# Designing a minibinder against RecO

The surface that the binder covered on the DNA repair protein RecO, from unclassified Elusimicrobiota, combined a hydrophobic helical patch, the edge of a strand and the charged end of the chain. The binder, a helical protein of 71 residues, lay across it with its second and third helices.

Target sequence: MVFCDHGIVLWRRPLRENDRIVTVFTRERGKFEVNFRSVRLSRGKLRALSEPISLGDYRFHLKNGSSFPVCTGGRSIAVFPRIRQELDRLLTAFYLCEVINKITPAHQPSREKYELLLGALEDLENGLFRVLSPWMRRAFTLRALETAGFGFKHSSVGLDSRLWETLHDGAWSEVHALAAEPQAMDYLDNLLKRFFSEQLNQQLKTLEFV

Starting binder: DDDDDEDEEEARKLMKEAKRLIKEVKKAKGEERKKKLKELLKVARKLQKLNPNGDIDIIQEALQILADAIL

Predicted starting complex, target first:
Amino acid sequence: MVFCDHGIVLWRRPLRENDRIVTVFTRERGKFEVNFRSVRLSRGKLRALSEPISLGDYRFHLKNGSSFPVCTGGRSIAVFPRIRQELDRLLTAFYLCEVINKITPAHQPSREKYELLLGALEDLENGLFRVLSPWMRRAFTLRALETAGFGFKHSSVGLDSRLWETLHDGAWSEVHALAAEPQAMDYLDNLLKRFFSEQLNQQLKTLEFV
Amino acid sequence: DDDDDEDEEEARKLMKEAKRLIKEVKKAKGEERKKKLKELLKVARKLQKLNPNGDIDIIQEALQILADAIL
């Protein structure tokens, strides 16, 4: 079967000497793993398409009896060059991709999750903030959990109600304008870490670096 | 001119430290590698603050090492 879709690369790992297994979150078909053959060699346009934090239009081939489709071609739509040049933007983008990867079951389409991730990556790339707010990734995580049906939006939590409303519903510009509050951020981080561990049996690997 | 000289000296020191840390990260394994990588990222952040629009090869190498460690 051959099919095409828009997709965001969330993750990659090596496969044998020359290939990659790439986790792609597609607009219409959800998240799945794809074999990108020979992309670890210096040639081939597919190498750039296999990098995390890439938006592309991909062609896939799923052979009968195969566990993974193979990417047979595509074109780049966005590579997010400003994100790739700035350490804190890149670390945040990896974090956003990891959140989506870990809350999204394989082959479960979600246009809402897809658009949330794409919009957040576009804000990281094109946003007019002077300094990347430490609240941005936290707000994203709360919103991502809402799209997955695990949200805390209406829960009584130990945070200021206006802050809580901005984190869930504010424009990204409003989130970037929030003052840093280390105790509130630590409280929220612990609440989210417990949720991922206890409800999803997951840990966010990127948290060590953000 | 005087402020530029101080920034250039700090940047030179940070670049030397970053080059040392890159070598150490490549040699280290397990939790030691992760610790050295966090140190490298701290130095790289300071370098990027001094020259936020600069295209510094050290920053690009640090970004590649980070991606490899995360993935």

At the start, the binder's L37, L41 and L66 rested on the target's F209, while its K34 and K38 paired with the target's E208. At the binder's tail, I70 and L71 sat against the target's W11 and F94.

All structures and all gains, losses and ties described here were computed, not measured. Each step mutated the parent, meaning the best design up to that point.

## Step 1: L71N

L71N sharply reduced predicted binding. The binder's terminal leucine had packed against the target's W11, R12, P52 and F94, and with asparagine there, no reliable pose emerged. A small polar amide was probably a poor cover for that largely nonpolar patch in this background. The starting design remained the parent.

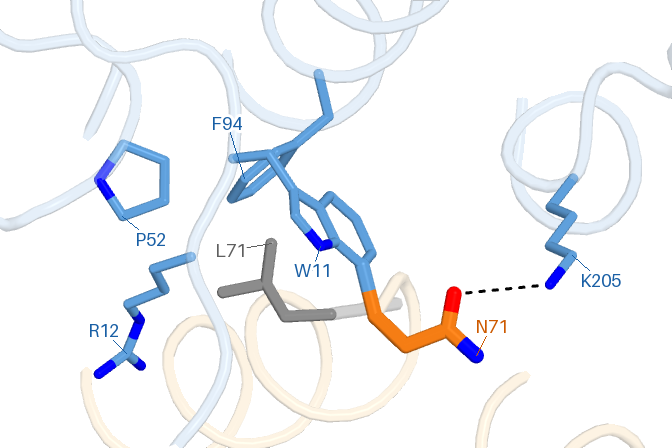
L71N beside the target's W11, R12, P52 and F94, with the old side chain gray, the new one orange and target residues blue. Throughout, dashed lines are the polar contacts of just the one model drawn; the text goes by what most predictions agree on, which may be fewer bonds.

## Step 2: Q48R

Q48R underperformed in silico and was dropped. In the binder's second helix, Q48 had hydrogen-bonded to the target backbone at Q85 and L87 and leaned on E86. Arginine made no lasting contact, and the binder docked differently. Glutamine's shorter reach and ability to both donate and accept hydrogen bonds may have suited that backbone better.

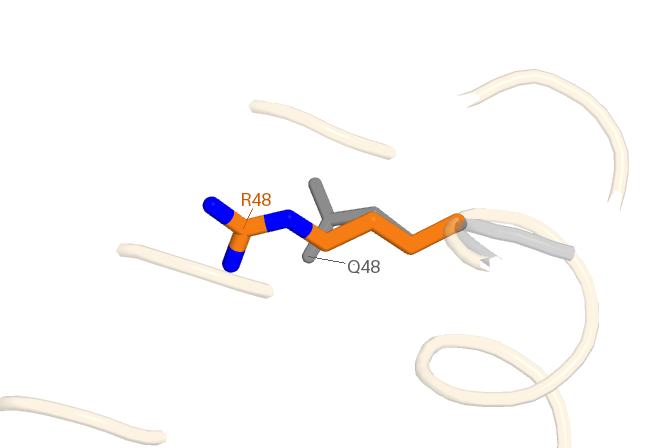
Q48R, with the old binder laid onto the new pose and no target residue near enough to draw.

## Step 3: K34R and K38Y

With K34R and K38Y together, the modelled interface deteriorated severely. Both binder lysines had formed salt bridges with the target's E208, whereas the variant could not be placed with confidence. Tyrosine removed a positive charge and added a bulky ring, a plausible cause, but neither mutation was tested alone. Both were discarded.

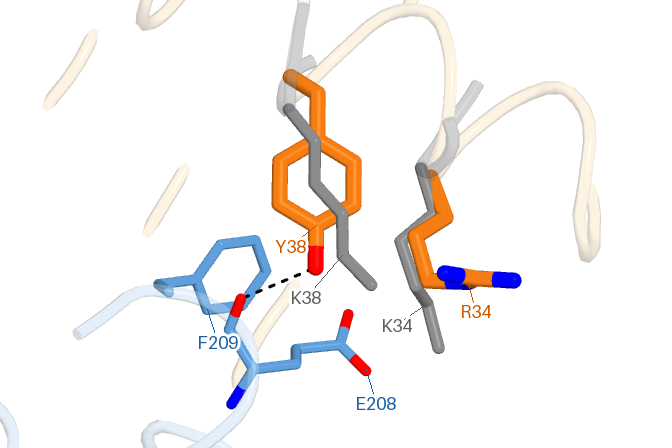
K34R and K38Y near the target's E208 and F209.

## Step 4: D55F, L63K and L71N

The combination of D55F, L63K and L71N was predicted to improve binding and became the parent. Binder residue 55 had no stable contact before or after. L63 had packed on the target's Q85, L87 and L90; lysine kept touching Q85 and L90 and added hydrogen bonds to the backbone of R84 and Q85. N71 gave up leucine's broad packing but lay against the target's R12 and hydrogen-bonded to its backbone.

Since L71N alone had been so costly, its effect evidently depended on the accompanying mutations, although their separate contributions remained unknown.

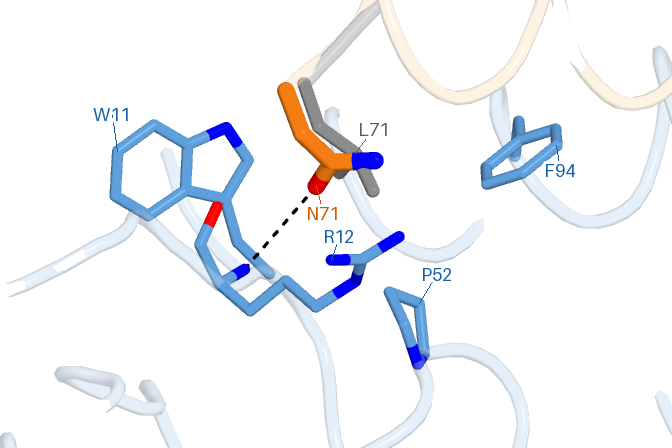
L71N with the target's W11, R12, P52 and F94.

## Step 5: I70A and N71A

The double mutant I70A and N71A was expected to be a much weaker binder and was set aside. The binder's I70 had packed on the target's F94 and T206, and N71 had held the backbone of R12. With alanine at both positions, no dependable pose was found, suggesting that the tail helped anchor the binder.

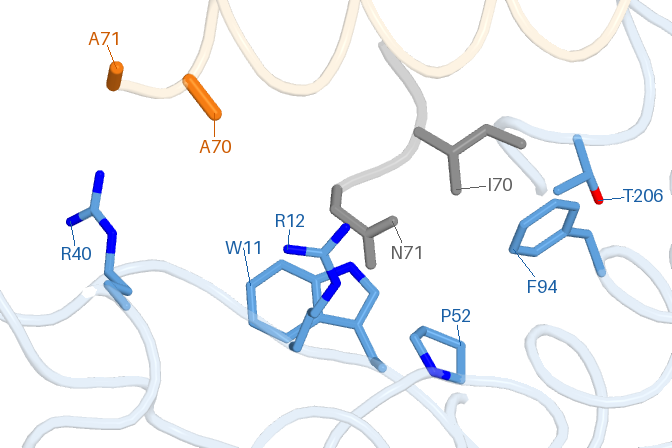
I70A and N71A, laid onto the earlier pose, with the target's W11, R12, P52, F94 and T206.

## Step 6: K38R

K38R left predicted binding essentially unchanged. In this parent, the binder's K38 packed only on the target's F209. Arginine kept that contact and formed a salt bridge with E208, but surface ion pairs compete with water and may add little. Lysine stayed.

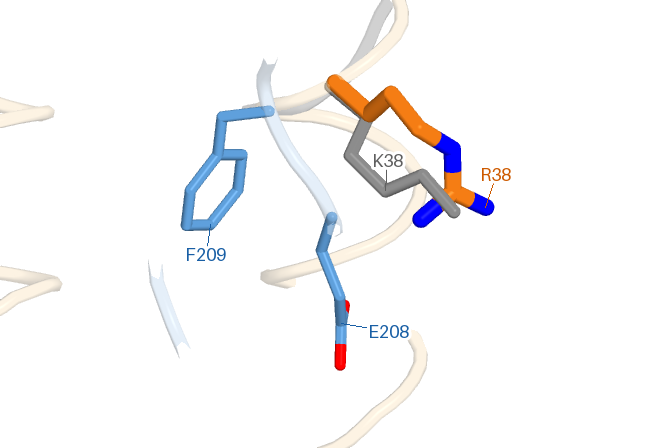
K38R next to the target's E208 and F209.

## Step 7: Q64E

Q64E was predicted to impair binding and was not kept. Neither side chain touched the target consistently from this third-helix position, so direct contacts did not explain the result. Elsewhere, the binder's K63 lost its hydrogen bond to the backbone of the target's Q85, and R45 left L91, hinting at an indirect effect.

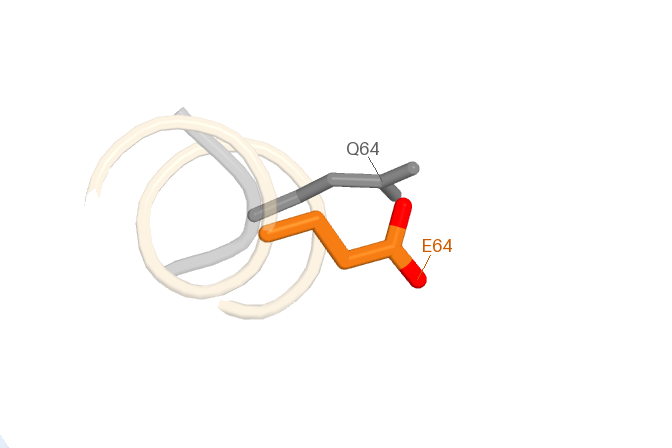
Q64E, with no target residue within drawing range.

## Step 8: I70L

I70L improved the modelled interface and was carried forward. Like isoleucine, the binder's new leucine packed on the target's F94 and T206, but it also reached W11 and F209, and its backbone hydrogen-bonded to W11. Leucine branches farther from the backbone, which probably fitted this aromatic site better. The gain came even though the binder's N71 lost its hold on the target's R12.

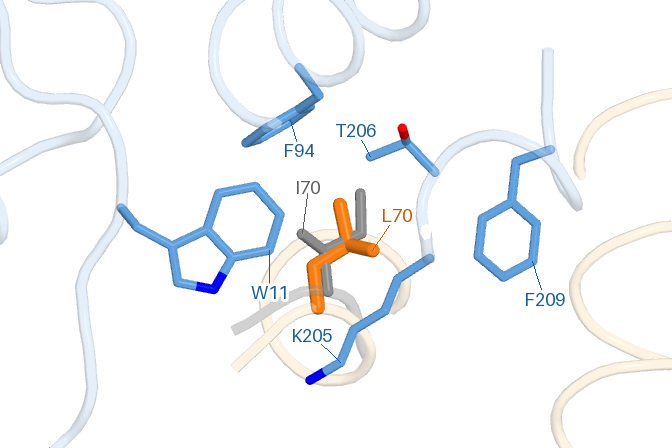
I70L among the target's W11, F94, K205, T206 and F209.

## Step 9: A62I and A67I

A62I and A67I together outperformed the parent in silico and replaced it. In the binder's third helix, A62 had made no regular contact, and A67 had only grazed the target's R12. I62 now packed on the target's L87, while I67 met W11, R12, P52 and F94, the patch that L71 had originally covered. The larger hydrophobic side chains likely filled space that alanine left open, though the benefit could not be divided between them.

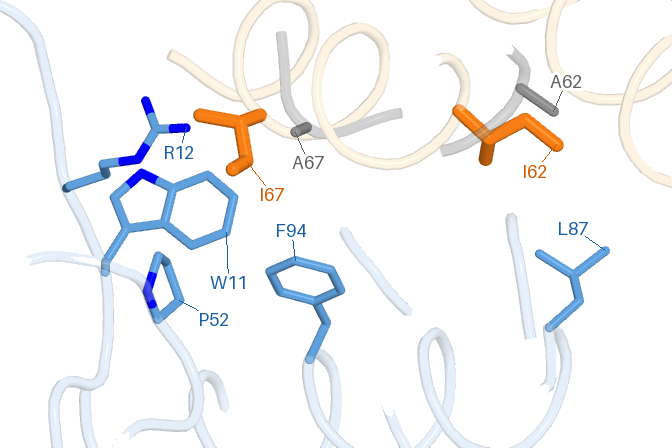
A62I and A67I with the target's W11, R12, P52, L87 and F94.

## Step 10: L37F

L37F made no appreciable difference to predicted binding. Leucine and phenylalanine both packed on the target's F209 from the binder's second helix. Either hydrophobic shape apparently sufficed, and leucine was retained.

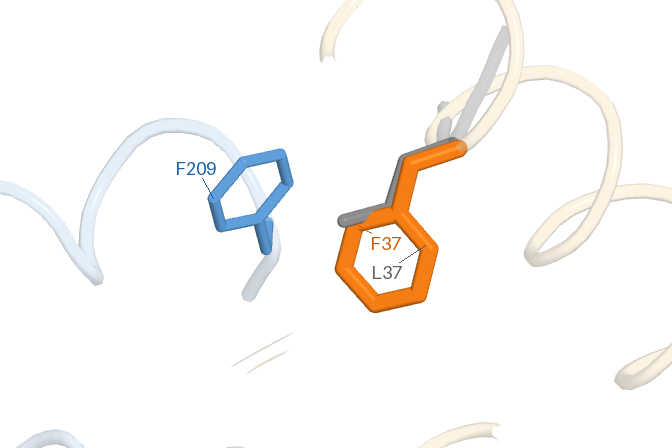
L37F against the target's F209.

## Step 11: K38R

On the newer parent, K38R was neutral in silico. The binder's lysine already paired with the target's E208 and packed on F209, and arginine did the same. The two long, positive side chains seemed interchangeable, so the parent stood.

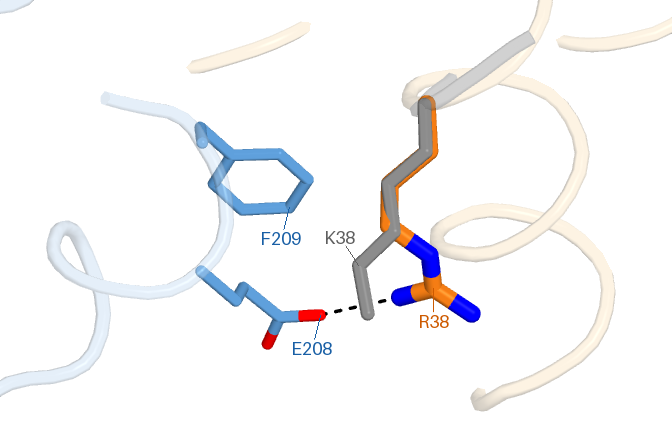
K38R with the target's E208 and F209.

## Step 12: D57P

Predicted binding was about the same with D57P. This position, early in the binder's third helix, had no persistent target contact with either residue. Proline is often tolerated near the start of a helix, which may have applied here. It was not adopted.

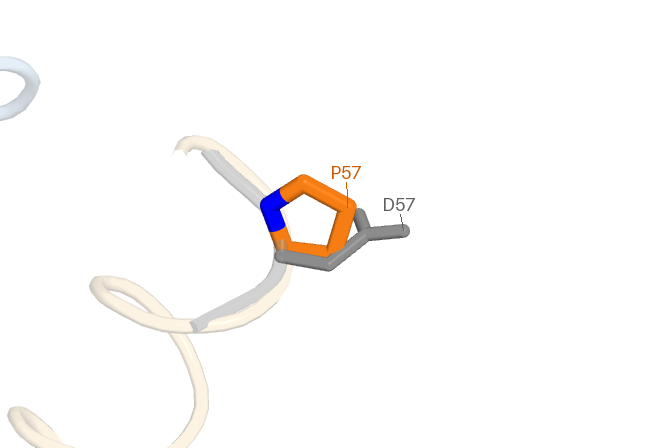
D57P, with no target residue close enough to show.

## Step 13: K38N and I67V

K38N with I67V reduced predicted binding, and the parent was kept. The binder's N38 still touched the target's F209 but replaced the salt bridge to E208 with a hydrogen bond. V67 held on to W11, R12 and F94 but no longer reached P52, and the binder's L70 lost T206. The missing charge, the thinner packing or both could have been responsible.

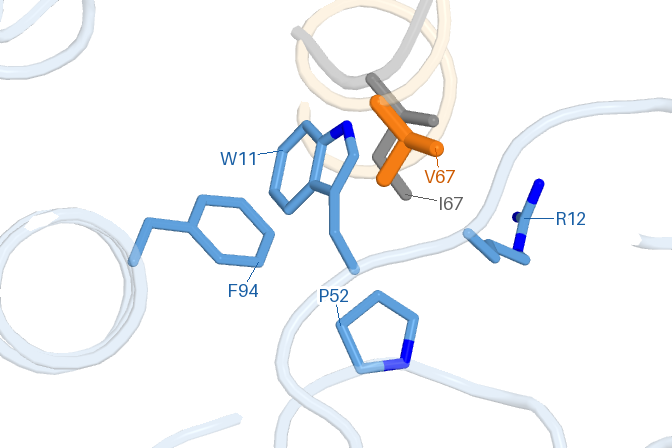
I67V beside the target's W11, R12, P52 and F94.

## Step 14: D2P, R12E and K29S

The binder mutations D2P, R12E and K29S left the modelled interface about as good as before. The first two lay in the first helix and the last in a loop, all without sustained target contact before or after, which probably explained the tie. None was carried forward.

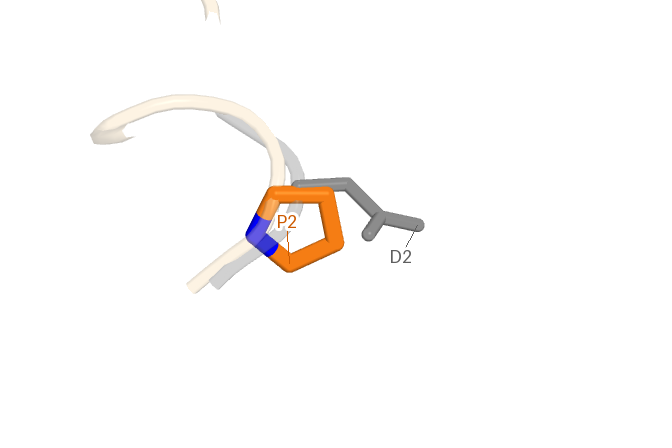
D2P, with no target residue near enough to appear.

## Step 15: K38R, F55I and N71E

With K38R, F55I and N71E, predicted binding was roughly unchanged. The binder's R38 preserved the contacts with the target's E208 and F209. F55 had by now come to pack on the target's L87, whereas isoleucine only brushed Q85. N71 had hydrogen-bonded to the target's W11 and R12 backbone; glutamate lost those bonds and packed on R13 and P14. Those contacts may have been dispensable in this background, or the mutations may have offset one another. The parent was unchanged.

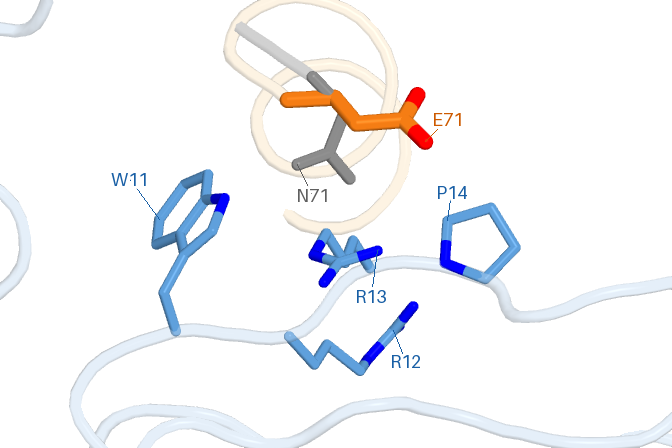
N71E near the target's W11, R12, R13 and P14.

## The final design

The best design was the one from step 9, carrying D55F, A62I, L63K, A67I, I70L and L71N. It was expected to be a far stronger binder than the starting design, and its interface was modelled with confidence.

Final binder: DDDDDEDEEEARKLMKEAKRLIKEVKKAKGEERKKKLKELLKVARKLQKLNPNGFIDIIQEIKQILIDALN

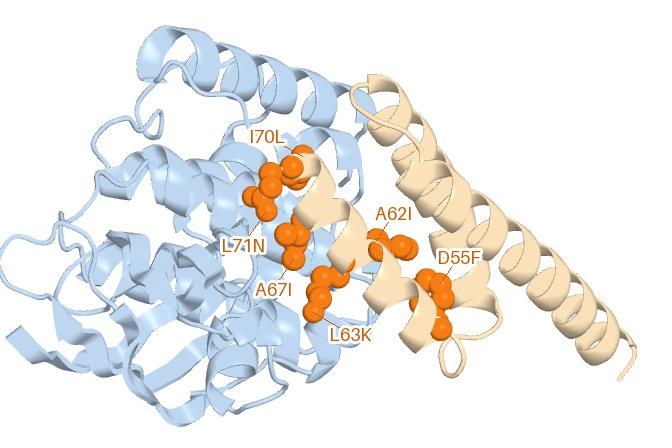
The whole final complex, with the target pale blue, the binder pale orange and side chains that differ from the start as orange spheres.

## What this target wants from a binder

The predictions favored substantial hydrophobic side chains along the binder's third helix. Leucine at 70 spanned the target's W11, T206 and F209, while isoleucines at 62 and 67, introduced together, covered L87 and the W11, P52 and F94 patch. The binder's L41, L66 and either leucine or phenylalanine at 37 completed the packing around the target's F209.

Around that core, the models favored glutamine at binder position 48 for the target backbone at Q85 and L87, and lysine or arginine at 38 for E208. The binder's K34 and R45 also formed salt bridges, with E208 and D88, but their individual value was untested. F55 and K63 arrived together with N71, and a polar residue at 71 was accepted only alongside other mutations.

The predictions argued against Q48R, Q64E and L71N on its own. They also disfavored variants that put alanine at both 70 and 71, or that removed the charge at 38 along with a change at 34 or 67. The mutations tried at binder positions 2, 12, 29 and 57, away from the interface, brought no computed benefit.